# A helical minibinder for a Bacteroides fucosyltransferase

The target is an alpha-1,2-fucosyltransferase from Bacteroides uniformis. Its binding site spans helices and loops rich in aromatic side chains, with charged and polar residues among them.

Target sequence: MSSYTRDVLNQIEKTPNSVSLHVRRGDYLKPDFEGLSKCCPNDYFERAIQYMKEHMDTPVFYVFSDDMDYVKENIKLEDAFYIDGNRGNDSWQDMFLMSSCNHNIIANSTFSWWSAFLNSHDNKIVIAPKRWWYYFETDDVVPEEWIRM

The binder has 63 residues and meets the site with two helices joined by a loop.

Starting sequence: MDIDEVLREGREIMRALYSKILEHPEGKENYKKISKFVEKDLTQDEEGIRKVVEVKRERRKRR

Modelled complex:
């Protein structure tokens, strides 16, 4: 585990209400990936962020994305840390960090789904998109206790 | 936690999702175009999951 990841983990552990936010863009932006990319519009992230703000005191967001410039320009956050020091073979360390947050906002991406699934906090709030494929709702992809938006 | 059991459970969930996509007419055609990407993504996820579980286990032992 890198020193960068250890420093971020230490910060997360000092945060009473840490919330991971994962935004998947990369290959989802390719023409053939419309069925995946349309499932997480910006208003999904905005609604999920608002939910966390309404249900806990002073949430702090830890943002993970393969397109951090897009996130900074298009998703408004005031109390956020942008985690972009892990790439390639080190991407598993982002999964570890997301799974270490108290709560999770995930994309329709198996990467962030596993991050939230491996989160062992008993009182975690996990918000997931209600569609994993744009053309139909996918009620049985996520555990029943997770919130679909 | 048994890592092989966790991975098996997750694979079953994801397999069920992709089976549903294949049953839907518009999903089926679109999925054919991206299926190799999906399979590669799932393989990379499993490698990462094993590392995450190992690190969590090691940290639990030190505490």
């Amino acid at each position: 585990m890198s020193s960068y990841t250890r420093d971020v983990l230490n910060q997360i552990e000092k945060t009473p209400n840490s919330v991971s936010l994962h935004v998947r863009r990369g290959d989802y932006l390719k023409p053939d990936f419309e069925g995946l990319s349309k499932c997480c519009p910006n208003d999904y992230f905005e609604r999920a962020i608002q939910y966390m703000k309404e249900h806990m005191d002073t949430p702090v967001f830890y943002v993970f994305s393969d397109d951090m410039d897009y996130v900074k320009e298009n998703i408004k956050l005031e109390d956020a840390f942008y985690i972009d020091g892990n790439r390639g073979n080190d991407s598993w360390q982002d999964m570890f960090l997301m799974s270490s947050c108290n709560h999770n906002i995930i994309a329709n991406s198996t990467f962030s789904w596993w991050s939230a699934f491996l989160n062992s906090h008993d009182n975690k709030i996990v918000i997931a998109p209600k569609r994993w494929w744009y053309y139909f709702e996918t009620d049985d992809v996520v555990p029943e206790e997770w919130i679909r938006m | 936690m048994d890592i092989d059991e966790v991975l098996r459970e997750g694979r079953e969930i994801m397999r069920a999702l992709y089976s549903k996509i294949l049953e839907h007419p518009e999903g089926k055609e679109n999925y054919k175009k991206i299926s190799k990407f999906v399979e590669k993504d799932l393989t990379q996820d499993e490698e990462g999951i094993r590392k995450v579980v190992e690190v969590k286990r090691e940290r639990r032992k030190r505490r």

All structures and binding effects described here come from computational prediction, not from experiment. Each mutant is built on the running best, initially the starting design, and compared with it.

## The two helices and their aromatic partners

Ile34→Leu + Phe37→Gln alters the binder's second helix, where Ile34 touches target Asp32 and Phe33, and Phe37 touches target Asp27 and Phe33. Predicted affinity is essentially unchanged, and the starting design stays. Both new side chains meet target Phe33, and Leu34 also reaches target Trp133. A ring at binder position 37 appears dispensable.

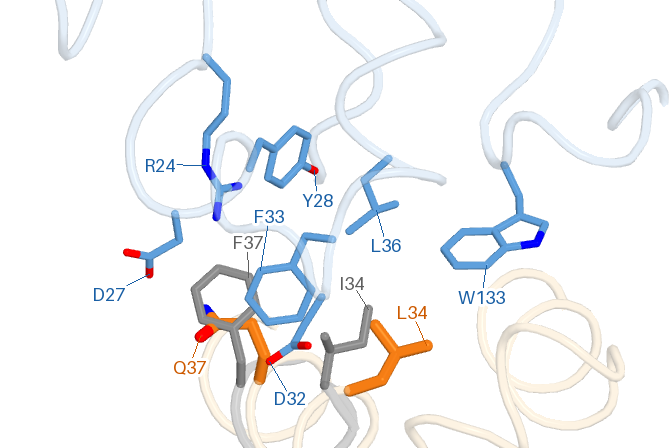
Ile34→Leu + Phe37→Gln near target Asp27, Asp32, Phe33 and Trp133, with old side chains gray, new ones orange and target residues blue. Each close-up shows one of several predicted models, with close polar atoms joined by dashes; a bond that most other predictions lack is treated as absent in the text.

Gly10→Asp + Ile49→Asn changes both helices. Binder Gly10 grazes target Trp113 and Trp114, while Ile49 rests against target Met95, Trp114 and Leu118. The mutant ranks far lower and is dropped. It cannot be placed reliably on the target, so its contacts are unknown. Burying polar groups against this hydrophobic surface is plausibly costly at either position.

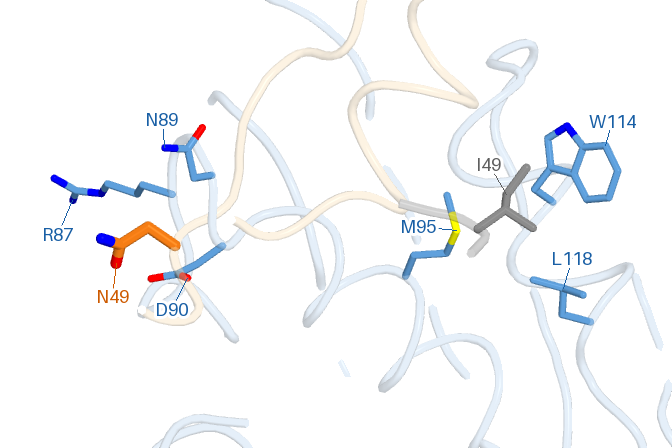
Ile49→Asn, with the mutant laid onto the earlier pose, near target Met95, Trp114 and Leu118.

Leu7→Phe + Gly10→Val enlarges two first-helix residues that only brush target Trp114 and, for Gly10, Trp113. The mutant ranks about level and is not kept. Both replacements now pack against those tryptophans, but binder Ile13 and Met14 lose target Trp113, so gains and losses may cancel.

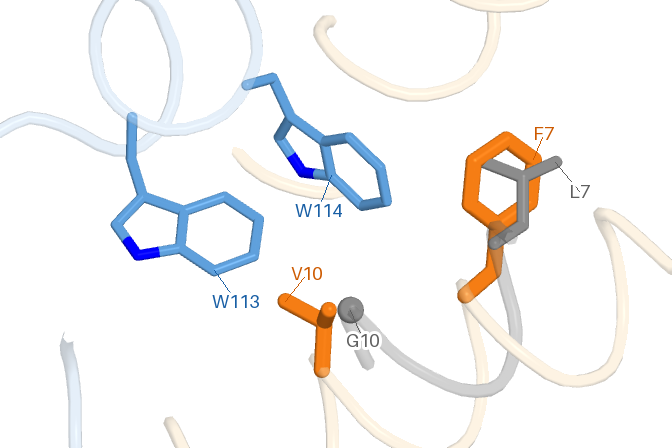
Leu7→Phe + Gly10→Val beside target Trp113 and Trp114.

In Lys20→Arg + Phe37→Leu, the outgoing first-helix lysine touches target Phe136 and forms a salt bridge with Asp140, while the phenylalanine lies against target Asp27 and Phe33. Predicted affinity increases, making this the running best. Arg20 preserves the lysine's contacts, and Leu37 keeps both partners while adding target Tyr28. Leucine may fit better among these rings, though the arginine could also contribute.

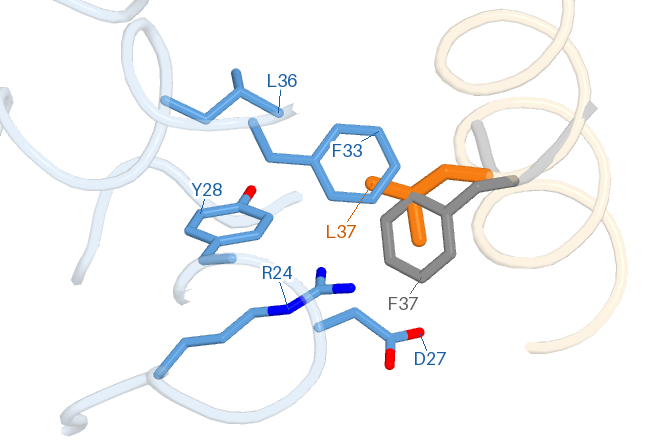
Phe37→Leu among target Asp27, Tyr28 and Phe33.

## The connecting loop and its flanking helices

Lys32→Pro + Asp45→Ser falls in the second helix. Binder Lys32 has no lasting target contact, whereas Asp45 hydrogen-bonds to target Thr110 and touches Trp114. The pair is predicted to destabilize the complex and is discarded. Pro32 likewise finds no partner, and Ser45 only skims the surface. Both the lost hydrogen bond and proline's tendency to disrupt helices could be responsible.

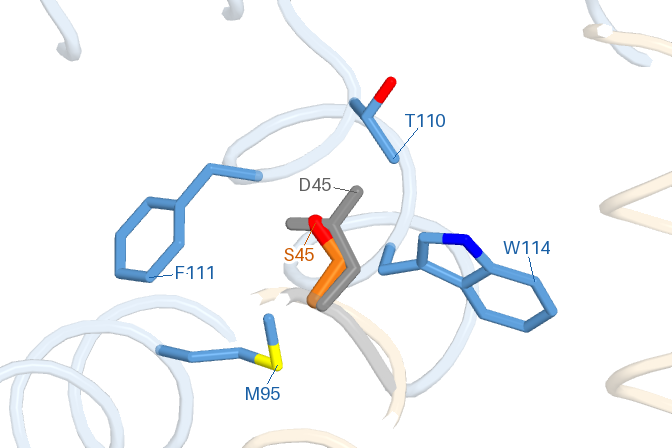
Asp45→Ser near target Met95, Thr110, Phe111 and Trp114.

His24→Asp + Lys33→Ser involves the loop and second helix. Binder His24 hydrogen-bonds to target Trp133 and touches Tyr135; Lys33 forms a salt bridge with target Asp32 and touches Phe33. The mutant is expected to be a stronger binder and becomes the running best. Asp24 keeps the hydrogen bond and lies against target Trp133 and Phe136. Ser33 hydrogen-bonds to target Asp32, as binder Tyr18 now does to target Trp132. Shorter polar side chains may let this region settle closer.

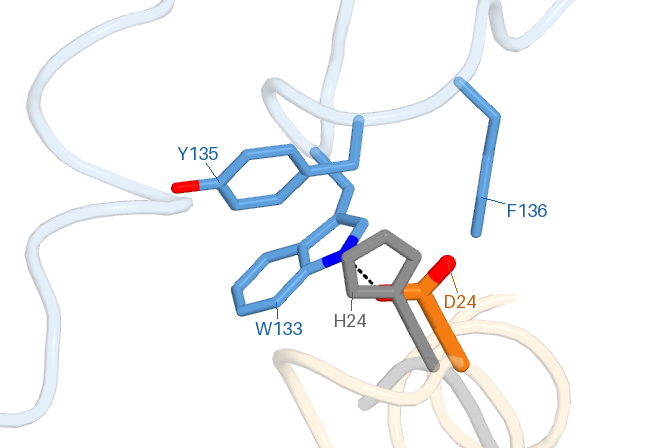
His24→Asp beside target Trp133, Tyr135 and Phe136.

Arg11→Glu + Ile21→Pro changes the first helix, where Arg11 grazes target Trp114 and Ile21 sits against target Trp133 and Phe136. Predicted affinity decreases, so neither is kept. Glu11 packs against target Trp114, but Pro21 makes no stable contact, and binder Asp24 loses its hydrogen bond. Proline probably unsettles the helix and adjoining loop.

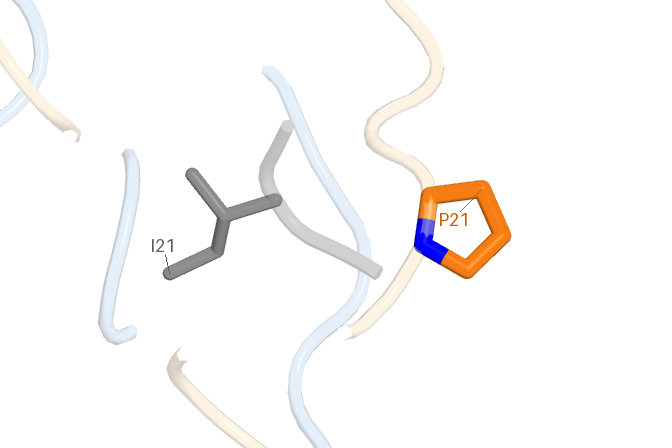
Ile21→Pro, with the old binder laid onto the new pose and no target residue close enough to draw.

Asn30→His + Gly48→Asp replaces a second-helix asparagine touching target Asp32 and a glycine that scarcely reaches target Trp92 and Met95. The pair is predicted to stabilize the complex and is carried forward. His30 adds a hydrogen bond to target Asp32. Asp48 adds one to target Ser91 and packs against Trp92 and Met95, apparently filling space that glycine leaves empty. Either replacement could supply the gain.

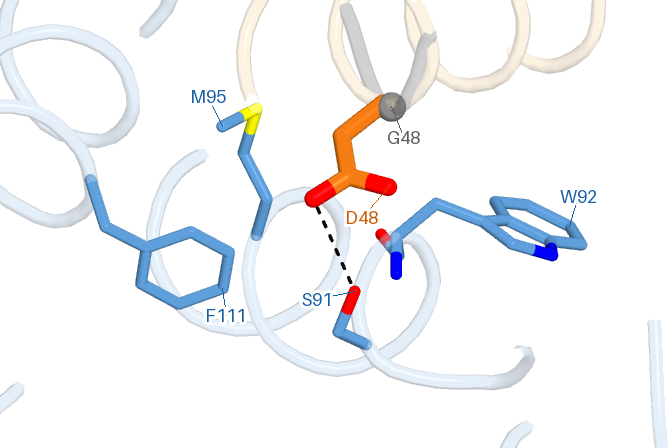
Gly48→Asp near target Ser91, Trp92 and Met95.

## Aliphatic packing and charged contacts

Ile34→Val + Val55→Leu resizes two second-helix residues, the first touching target Phe33 and Trp133, the second target Trp92 and Phe96. The mutant ranks lower and is set aside. Val34 no longer reaches target Trp133, and although Leu55 adds target Met1, binder Asp48 loses its hydrogen bond. These losses may outweigh the extra packing.

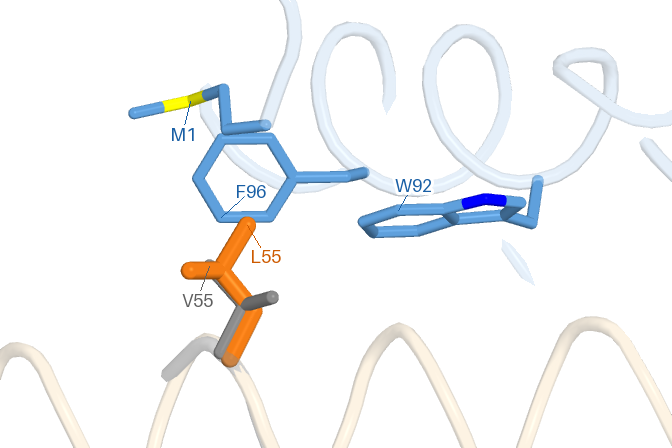
Val55→Leu beside target Met1, Trp92 and Phe96.

Ile13→Arg + Lys40→Arg puts an arginine in each helix. Binder Ile13 contacts target Trp113 and Val141, while Lys40 has no consistent partner. Predicted affinity holds steady, and the running best stays. Arg13 retains the packing and hydrogen-bonds to the backbone of target Asp140. Arg40 pairs with target Asp27 but approaches target Arg24, whose like charge may offset the gains.

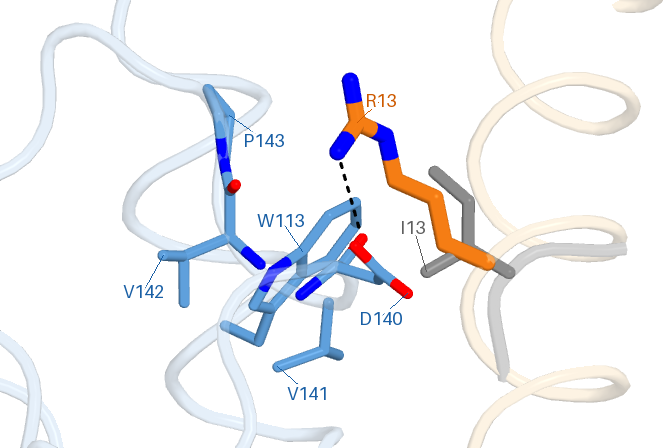
Ile13→Arg near target Trp113, Asp140 and Val141.

Ile21→Leu + Asp41→Asn makes two conservative replacements: Ile21 touches target Trp133, and second-helix Asp41 forms a salt bridge with target Arg24. Predicted affinity decreases sharply, and the mutant is dropped. Leu21 contacts target Trp133 and Phe136, but neutral Asn41 hardly engages the target. The missing salt bridge is a likely cause, although a cost from leucine's different branching cannot be excluded.

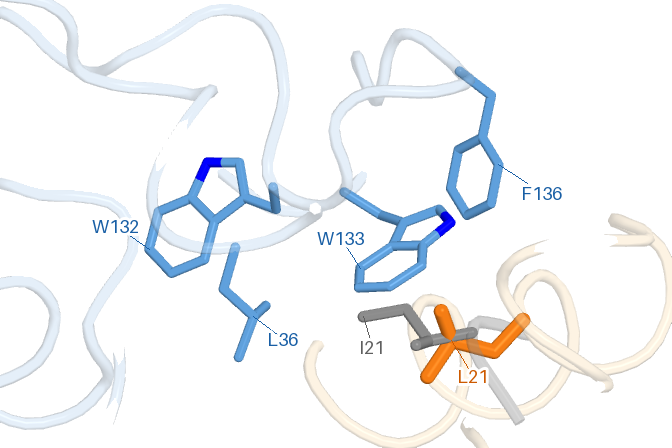
Ile21→Leu among target Leu36, Trp132, Trp133 and Phe136.

Leu7→Met + Ile21→Tyr swaps first-helix residues that rest on target Trp114 and Trp133, respectively. The mutant is expected to be a much weaker binder and is rejected. Met7 nearly loses its partner, while Tyr21 reaches target Leu36, Trp132, Trp133 and Phe136 and hydrogen-bonds to the Trp132 backbone. These contacts do not readily explain so large a drop.

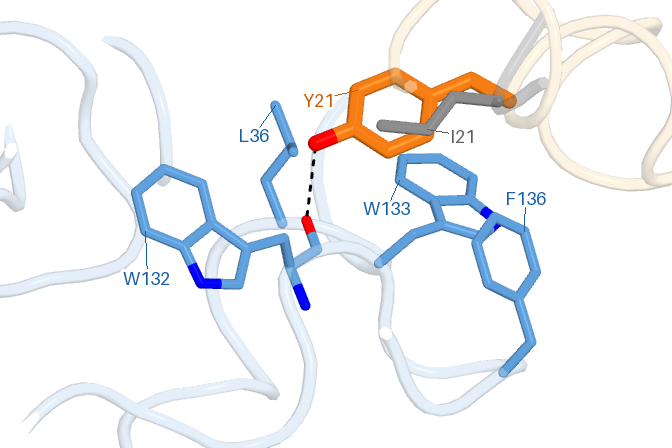
Ile21→Tyr among target Leu36, Trp132, Trp133 and Phe136.

Gly10→Ile + Ile21→Tyr gives the tyrosine a different companion. Binder Gly10 lightly touches target Trp113 and Trp114, and Ile21 meets target Trp133. The mutant ranks lower and is not retained. Ile10 contacts target Trp113 and Tyr21 contacts target Trp133 and Phe136, but binder Met14 loses target Trp113, and Leu17 loses target Trp132 and Val141. Added bulk may displace the helix between the replacements.

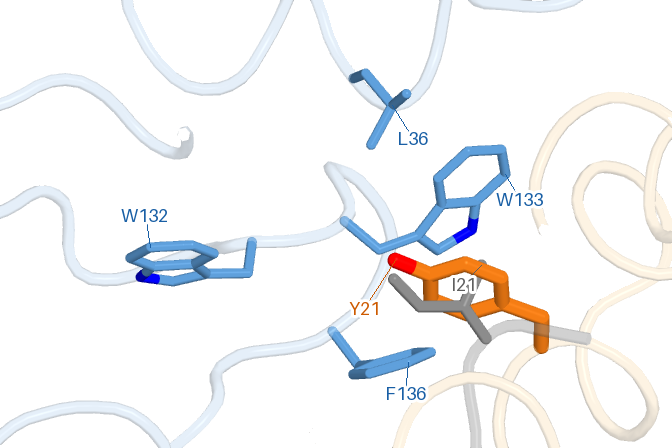
Ile21→Tyr with target Trp133 and Phe136, alongside Leu36 and Trp132.

## Polar contacts of the second helix

His30→Asn + Asp45→Ser alters binder residues that hydrogen-bond to target Asp32 and Thr110, respectively. The pair is predicted to destabilize the complex, leaving the running best in place. Asn30 still touches target Asp32 without the bond, while Ser45 keeps its bond but loses packing against target Thr110 and Trp114. Both serine mutants suggest that aspartate's reach matters, though neither isolates it.

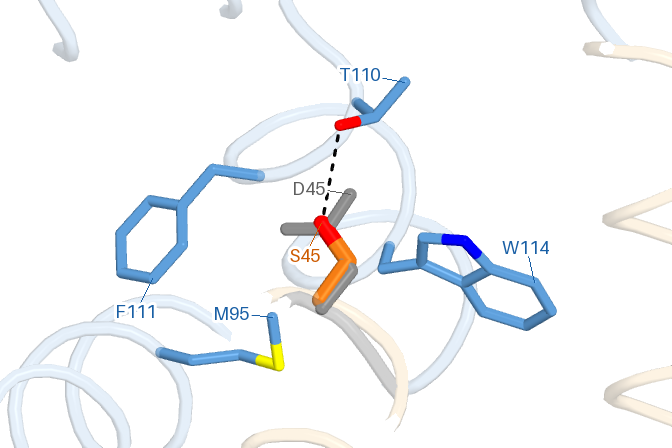
Asp45→Ser beside target Thr110 and Trp114.

With Ile13→Pro + Asp45→Gly, the outgoing isoleucine touches target Trp113 and Val141, and the aspartate engages target Thr110 and Trp114. Predicted affinity decreases, and the mutant is discarded. Pro13 retains only target Val141, and Gly45 has no persistent contact. Both residues also form helices poorly, which may compound the loss.

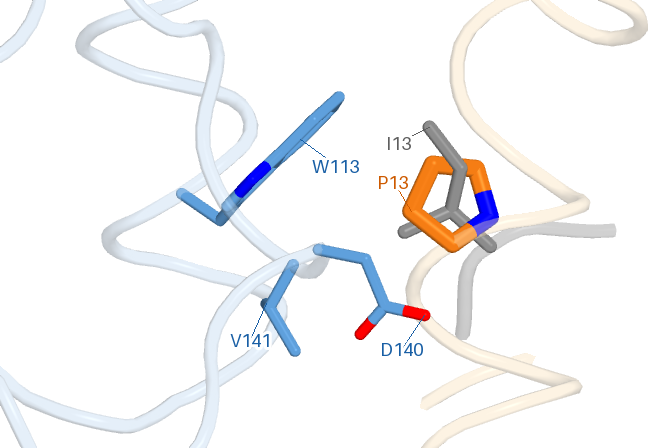
Ile13→Pro near target Trp113, Asp140 and Val141.

## The target's aromatic loops

Ile21→Asn + Ile34→Glu replaces two binder isoleucines that share target Trp133, with Ile34 also touching target Phe33. The mutant is expected to be a weaker binder and is dropped. Asn21 disengages, while binder Glu34 keeps both partners and hydrogen-bonds to the backbone of target Glu34, Gly35 and Leu36. Those bonds may not repay the lost packing and the cost of taking a charge out of water.

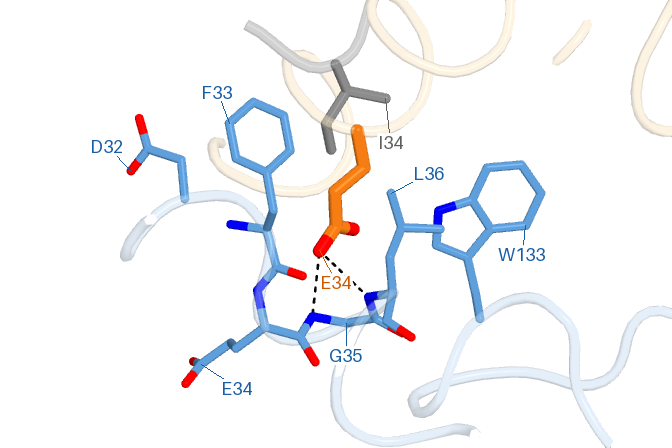
Binder Ile34→Glu beside target Phe33, Glu34, Gly35, Leu36 and Trp133.

Leu17→Phe + Ser33→Tyr introduces two rings. First-helix Leu17 touches target Trp132 and Val141; Ser33 hydrogen-bonds to target Asp32 and touches Phe33. The mutant ranks lower and is not kept. Phe17 adds target Trp133, Phe136 and Thr138, while Tyr33 keeps the packing but loses the hydrogen bond. That loss, or crowding by either ring, could account for the decline.

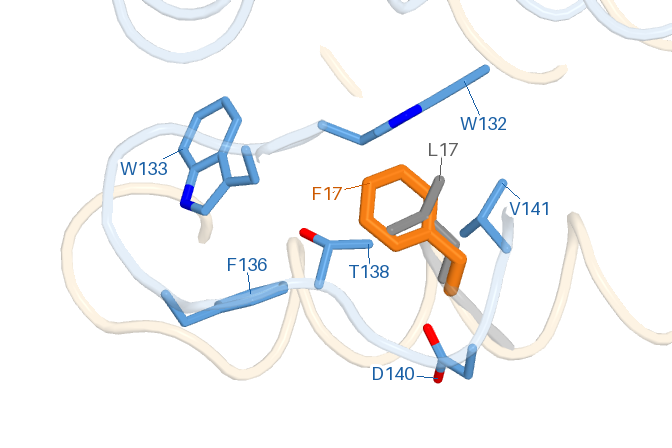
Leu17→Phe among target Trp132, Trp133, Phe136, Thr138 and Val141.

Leu17→Tyr + Arg59→Ala changes the leucine against target Trp132 and Val141, plus a second-helix arginine that pairs with target Glu13 and touches Phe96. Predicted affinity is about the same, so the running best stands. Tyr17 keeps both partners, adds target Thr110 and hydrogen-bonds to the target Trp132 backbone, while Ala59 loses contact. A gain at one position may mask a loss at the other.

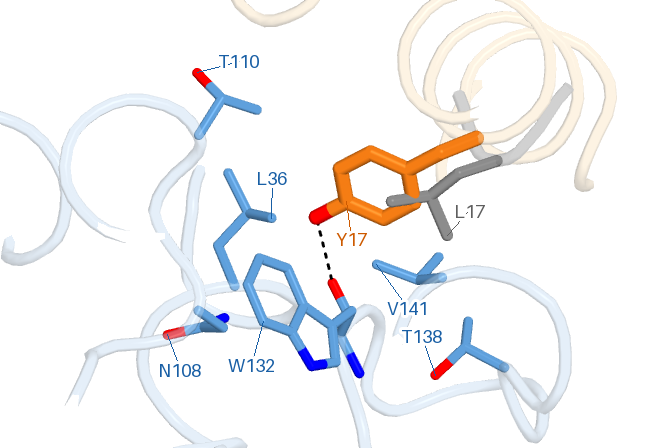
Leu17→Tyr near target Thr110, Trp132 and Val141.

## The whole interface

The overall best design carries Lys20→Arg + His24→Asp + Asn30→His + Lys33→Ser + Phe37→Leu + Gly48→Asp. It ranks far higher than the starting design, and its interface is predicted with confidence.

Final sequence: MDIDEVLREGREIMRALYSRILEDPEGKEHYKSISKLVEKDLTQDEEDIRKVVEVKRERRKRR

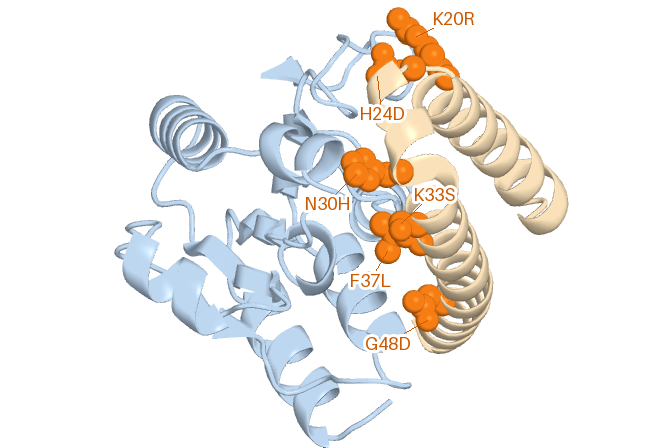
The final complex, with the target pale blue, the binder pale orange and side chains that differ from the start as orange spheres.

The predictions favor medium-sized aliphatic side chains against the target's rings. Binder Val6, Leu7, Ile13 and Met14 cover the patch around target Trp113 and Trp114, while Leu17, Ile21, Ile34 and Leu37 meet target Trp132, Trp133, Phe33 and Tyr28. Binder Ile49, Val52 and Val55 cover target Trp92, Met95, Phe96 and Leu118.

Around this packing, they favor polar residues matched to nearby partners: binder Asp41 with target Arg24, Asp45 with target Thr110, Asp48 with target Ser91, Asp24 with target Trp133, and His30 and Ser33 with target Asp32. Binder Arg20 rests on target Phe136. Because the replacements come in pairs, each individual preference remains an inference.

The predictions disfavor prolines within the helices, polar residues at binder positions 10 and 49 together, neutralizing Asp41 and shortening Asp45. Every mutant that replaces Ile21 ranks lower, and none that adds phenylalanine or tyrosine ranks higher. What they favor is a close fit that preserves neighboring packing and polar bonds, since extra contacts alone do not reliably raise predicted affinity.